A surface that mixes exposed aromatic and aliphatic side chains with charged groups and open loop backbone poses a chemical problem: a binder must cover the greasy parts without stranding the polar ones. The site studied here, on a histidine phosphatase family protein from Actinomycetota, was such a surface, and the binder was a helical minibinder of 83 residues. All structures and binding outcomes were computational estimates, and none was measured.

Target sequence: MELVLVRHAQPEWSRDRTARVDPGLTERGRRQAQLAAGRLAERAFDRLLVSTATRARETAAPLGELRPAVALEEREWLHEIHMPAHWEGTPQEEVDRTFREARVRSREDWWQGIPGGESFGDFHARVTAGLDGELADLGLERDQHGFWQLPDRLPERVVMVAHAGTNSVVLGHLLGLEPQPWEWERFASDHASLTVLRTAPIGSGHIFSLQYFSDVEHLPAELVTA

Starting binder: SKEQEKQVFLFIYFFFFYFPSDLQLFLDQLEEGNLDDFSEDAVRTLKRLRDLFRRMRRDGDFSPAAVNEFLDVLSGYFERNFN

Structure prediction before any mutation:
Amino acid sequence: MELVLVRHAQPEWSRDRTARVDPGLTERGRRQAQLAAGRLAERAFDRLLVSTATRARETAAPLGELRPAVALEEREWLHEIHMPAHWEGTPQEEVDRTFREARVRSREDWWQGIPGGESFGDFHARVTAGLDGELADLGLERDQHGFWQLPDRLPERVVMVAHAGTNSVVLGHLLGLEPQPWEWERFASDHASLTVLRTAPIGSGHIFSLQYFSDVEHLPAELVTA
Amino acid sequence: SKEQEKQVFLFIYFFFFYFPSDLQLFLDQLEEGNLDDFSEDAVRTLKRLRDLFRRMRRDGDFSPAAVNEFLDVLSGYFERNFN
């Protein structure tokens, strides 16, 4: 099985002086999404899983139009680490404590994140549990030694459209790396990039093998953004 | 409005803490925009944060002193405007 992780195209975090929690794409982002879709559509794929975030849905939409026979399946577990949607009413003392603690952060403090937002620990648990559940629904089971057992009938190619943070947690989890609360800094991908893993036989089971990371061959140099 | 300003500065904090790469993108998008509805204090503070962050990235300086300088500017805005 091949798993293709797509980072959403360039988002419009700010428009008309308004910061947006759930932005769509910039003009450049829409062009990136079209080029990624054209490349992904050159080969057949069996499943299209998409984060519920607007920027991810807009990234996936051109691919859905090129391949309408493949259902676009939204997944909440694919969503990026949630920012605090609203800090209104937060006491200044709590803001001051947060900034003070940020200056002296330990590794344990990184896992807790910031008040009102999703913790890194909760984010990591959500993404890894969602991924394991998805793979189990496809019939992939991990044996007592950590090798994947594949069913006789397995999708050949699954596309997931998500985020820098989500895709980095998926990578670390499938490659068996020790979890870190800064995975997206370990795996620095570009907007609308493709990251490809394939199952590879090892003894009587399988592992996930990283084939390509942050591949932007479909983008002209002036359209590459991070 | 004050709520729009608060949201912008909370996004700066979130991106600085979690996604420094997205902070640069966010600050660039704000610079391309028009901030007519923002207070003079907010506009000056945004410019200072942008200049500090650009310097930190250019120099590769994320030392405790540089990080504290950035956070002091950010927390100072909240203290002046929402205390």

In the starting model, the binder's first helix laid aromatic side chains against the target's M83, W87 and I114. Its second helix ran along target residues Q10 to S14, and its fourth met target F99 and R103. Each variant was compared with the parent sequence, meaning the best design up to that point.

Predicted affinity following F26L and L71F was essentially unchanged. The smaller L26 kept target W13 but let go of S14 and A19, while F71 stayed against target F99 and exchanged R103 for A102. Neither substitution was retained.

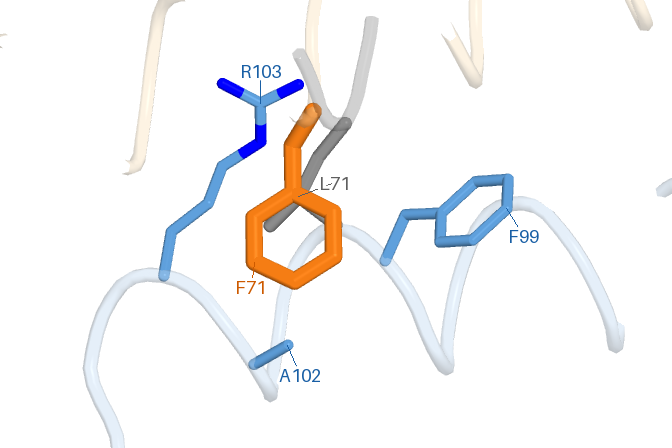
L71F beside target F99, A102 and R103, with the old side chain in gray, the new one in orange and target residues in blue. Dashes in these pictures mark polar contacts in a single prediction; a bond that most other predictions lack is treated as absent in the text.

The F11Y variant was predicted to bind about as well as the parent sequence. Tyrosine preserved the ring's contacts with target A19, R20, V21 and M83 and added hydrogen bonds to the backbone of R20 and V21. These may only have repaid the cost of taking the hydroxyl out of water, and F11 stayed.

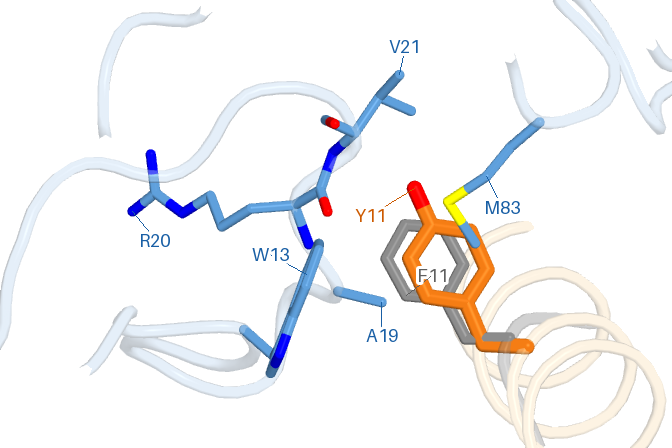
F11Y with target W13, A19, R20, V21 and M83.

With F19W, the modelled binder appeared to hold the target just as tightly. The larger ring in this loop position kept target E80, I81 and W184 and also reached W13 and M83. The extra contact brought no evident benefit, and the substitution was set aside.

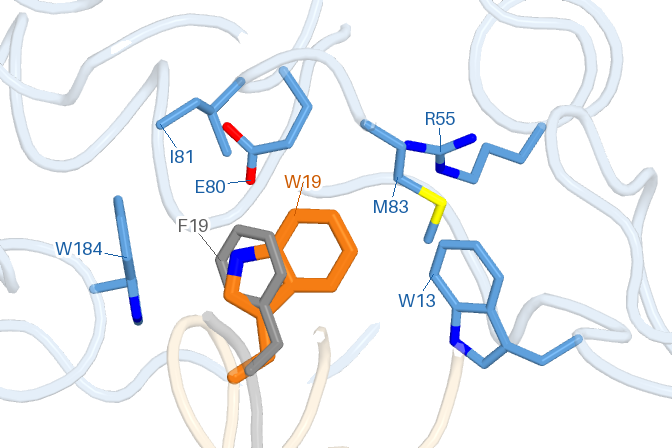
F19W among target W13, E80, I81, M83 and W184.

Computed affinity after Y13Q and N34L also turned out much the same, leaving the parent sequence in place. Binder Y13 had lain against target W87, T98, F99 and I114, of which glutamine kept only F99. L34 rested against target R17 but lost the backbone hydrogen bond to it. Unless the substitutions offset each other, the tyrosine contributed less than its broad footprint suggested.

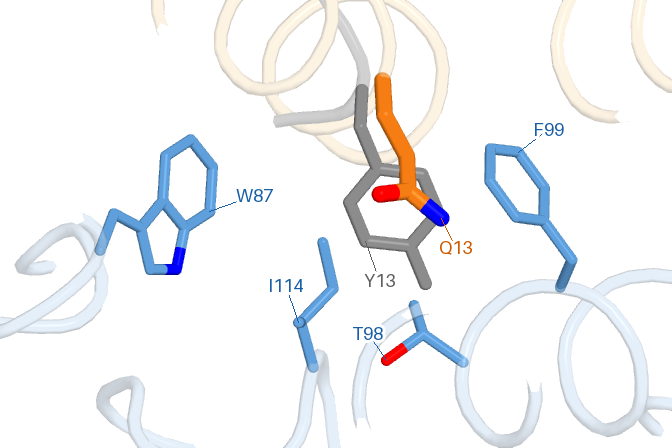
Y13Q near target W87, T98, F99 and I114.

The F15L variant was a weaker predicted binder than the parent sequence and was discarded. In the first helix, F15 had touched target W13 and M83, whereas leucine made no lasting contact. Binder F11 also shifted toward target W13 and away from R20 and V21. A short, branched side chain probably could not span the gap.

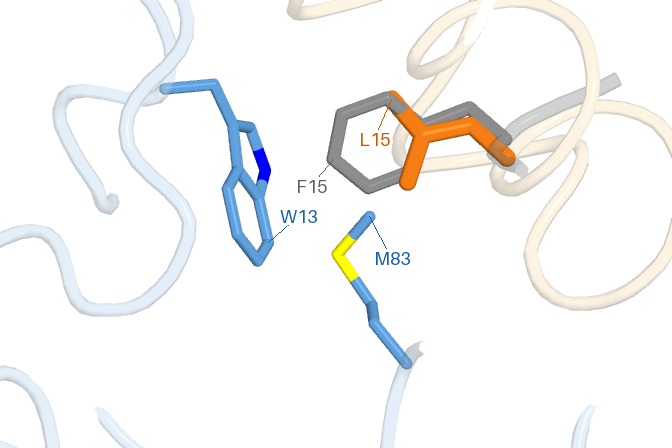
F15L with target W13 and M83.

With L74N, the binder was expected to bind about as tightly as before. Leucine in the fourth helix had leaned on target F99, which asparagine only grazed. This hydrophobic contact therefore seemed dispensable, although nothing was gained and L74 was kept.

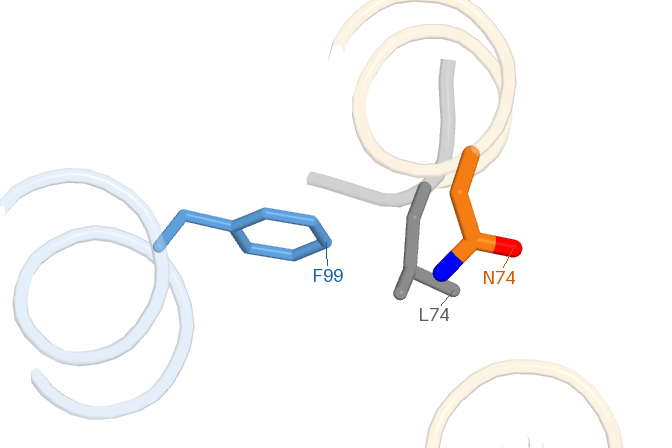
L74N next to target F99.

Predicted affinity following F11L, Y18E and F19A was lower, and the set was rejected. L11 kept only target M83, and A19 gave up target E80, I81 and W184. E18 preserved the hydrogen bond to the backbone of target I114 but lost the one to W184, and it put a charge beside target I81 and F120. Lost aromatic surface and a partly buried carboxylate were both plausible causes that could not be separated.

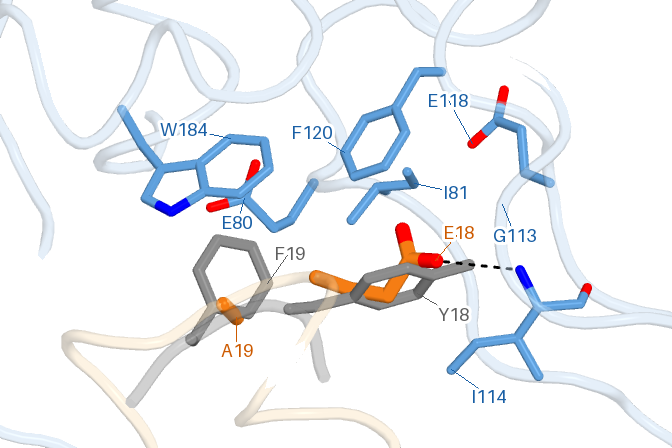
Y18E and F19A with target E80, I81, I114, F120 and W184.

The F11I and E79H variant was likewise computed to bind more weakly and was dropped. Isoleucine retained target A19 but lost R20, V21 and M83. In the fourth helix, E79 had merely brushed target Q92, and histidine made no stable contact. The loss of the ring at position 11 was the likelier cause, though it was not isolated.

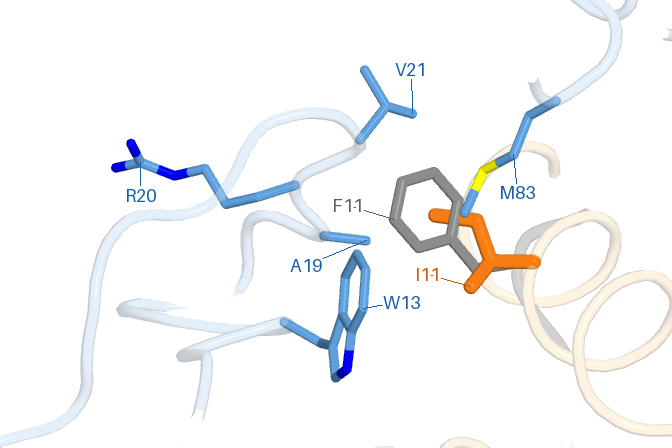
F11I with target W13, A19, R20, V21 and M83.

With Q7V, F14M and F78Q, modelled binding appeared about equally tight, so none was carried forward. Binder position 7 remained marginal to the interface. M14 held target M83 and P84 but not I114, and Q78 left target F99 for glancing contact with Q92 and D96. In this combination, neither phenylalanine seemed essential.

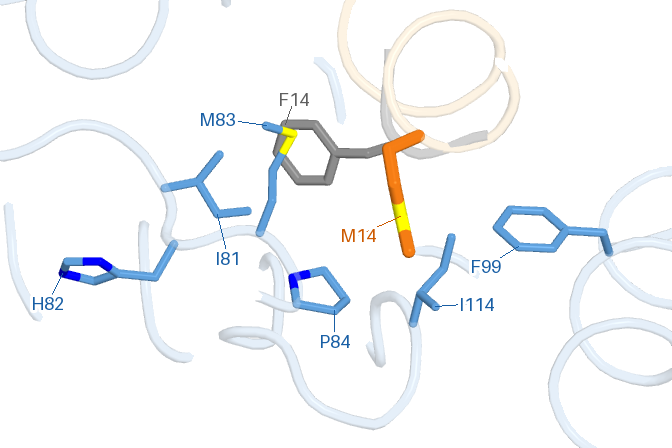
F14M with target H82, M83, P84 and I114.

Predicted affinity following L10K, V67Q and F78M turned out higher, and this variant became the parent sequence. Where binder L10 had simply rested on target W87, lysine hydrogen-bonded to that residue's backbone and formed a salt bridge with target E88. M78 moved from target F99 to Q92, and Q67 only skimmed target R103. Elsewhere, binder Y13 gained a hydrogen bond to target D96, and the backbone of binder L71 gained one to target R100. Pairing lysine with an acidic loop was an attractive explanation, but the gain belonged to the three substitutions together.

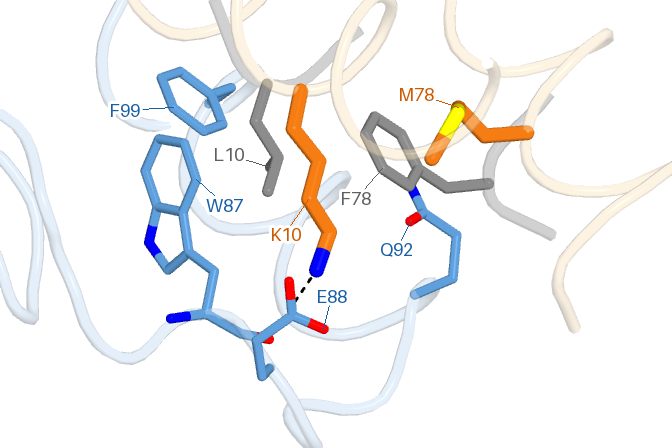
L10K and F78M with target W87, E88, Q92 and F99.

The Q4Y variant was predicted to be a weaker binder than this new parent sequence and was not kept. Near the start of the first helix, Q4 had only lightly touched target D16, R17 and T18. Tyrosine settled against target R17, T18 and A19 and hydrogen-bonded to S14, yet the recently gained bonds to target D96 and R100 disappeared. The local contacts did not explain the decline, although the bulky ring may have shifted the binder as a whole.

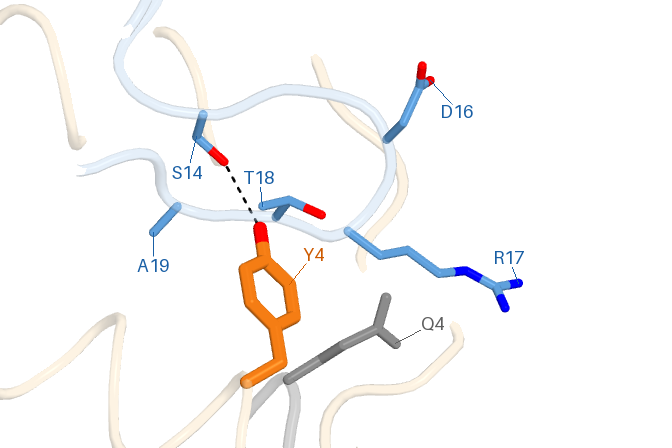
Q4Y beside target S14, D16, R17, T18 and A19.

With F15M and N34G, the binder appeared in the model to bind more tightly, and both entered the parent sequence. Methionine kept the contact with target W13, which leucine had failed to do, perhaps because an unbranched chain reaches farther. G34, like the asparagine before it, lay only loosely against target R17, though glycine may have eased the binder's loop. Binder Q7 newly engaged target W87 and E88, while binder Y18 and F19 lost target W184. Neither substitution could be credited alone.

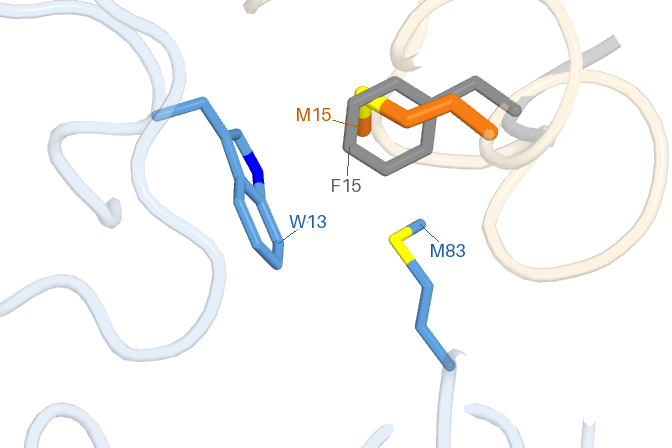
F15M with target W13 and M83.

Computed affinity following F11Y and F17V was lower, so the parent sequence stood. Y11 hydrogen-bonded to the backbone of target R20 but lost W13 and V21. In the first helix, F17 had fitted among target T98, F99, A102, W110 and I114, of which valine reached only W110 and I114. Because F11Y alone had been neutral, suspicion fell on the underfilled hydrophobic pocket at position 17, although that earlier test used a different parent sequence.

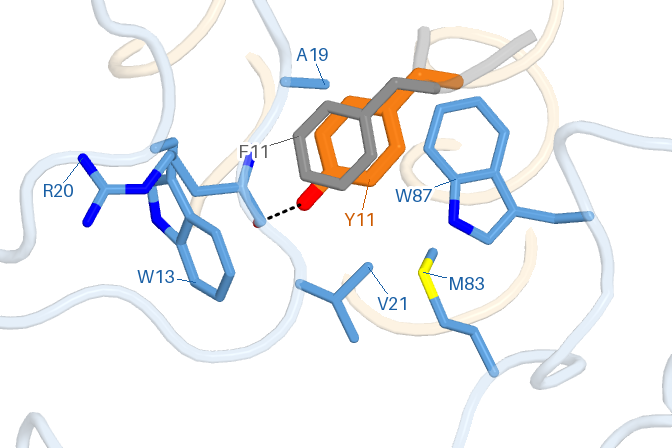
F11Y with target W13, A19, R20, V21, M83 and W87.

The F14L, D72K and E79K variant was no different from the parent sequence in predicted binding and was not adopted. L14 kept target M83 and P84 but lost W87, T90 and I114. K72 forfeited the salt bridge with target R103, while K79 removed a like-charge approach to target D96. These effects may have cancelled, or each may have been small.

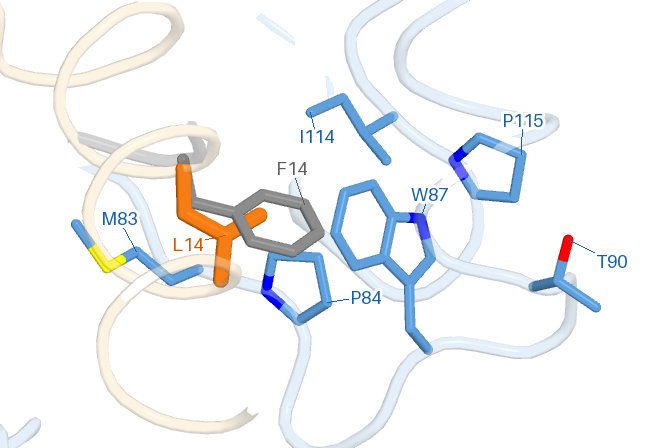
F14L with target M83, P84, W87, T90 and I114.

With Y13L, the binder was predicted to bind more tightly, and the substitution was retained. Tyrosine had contacted target V95, T98, F99 and I114 and hydrogen-bonded to T98, whereas leucine touched only V95 and F99. The like-charge approach of binder E79 to target D96 also vanished. A compact, nonpolar side chain may have seated the helix better, a reading compatible with the neutral result for the variant carrying the smaller but polar glutamine.

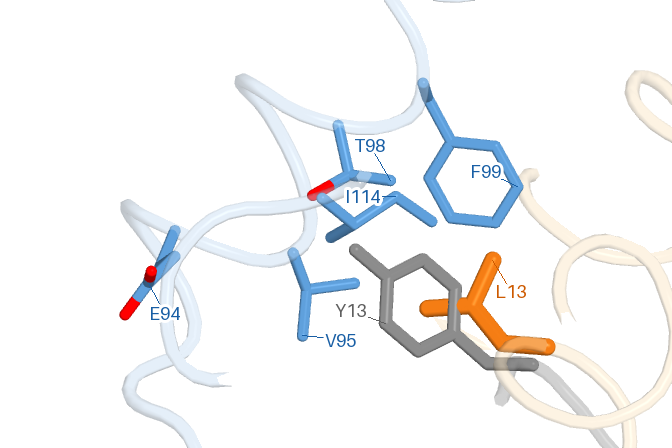
Y13L with target V95, T98, F99 and I114.

This variant was the best overall, combining L10K, Y13L, F15M, N34G, V67Q and F78M. Its interface was modelled with confidence, and its predicted binding was far better than that of the starting binder.

Final binder: SKEQEKQVFKFILFMFFYFPSDLQLFLDQLEEGGLDDFSEDAVRTLKRLRDLFRRMRRDGDFSPAAQNEFLDVLSGYMERNFN

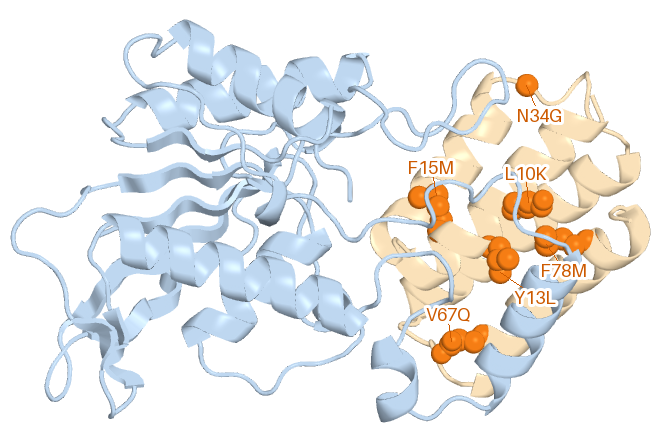
The final complex, with the target in pale blue, the binder in pale orange and side chains that differ from the start as orange spheres.

Taken together, the predictions favored a hydrophobic first helix with polar partners at its edge. They preferred an aromatic ring at binder position 11 against target A19, V21 and M83, and probably another at 17 near target A102, W110 and I114. Leucine suited position 13 beside target V95 and F99, while position 15 needed enough reach for target W13, as methionine or phenylalanine provided. Lysine at 10 near target E88, glycine at 34 and methionine at 78 were favored only within combinations, and Y18 and F19 were supported only by a joint loss. Binder D22 and Q29 kept their polar bonds to target R7 and the backbone from P11 to S14, but were never varied. Positions 14 and 74 appeared tolerant. The predictions argued against leucine at 15, tyrosine at 4 and, less directly, branched aliphatic residues at 11 and 17, and they did not reliably reward added bulk or hydrogen bonds.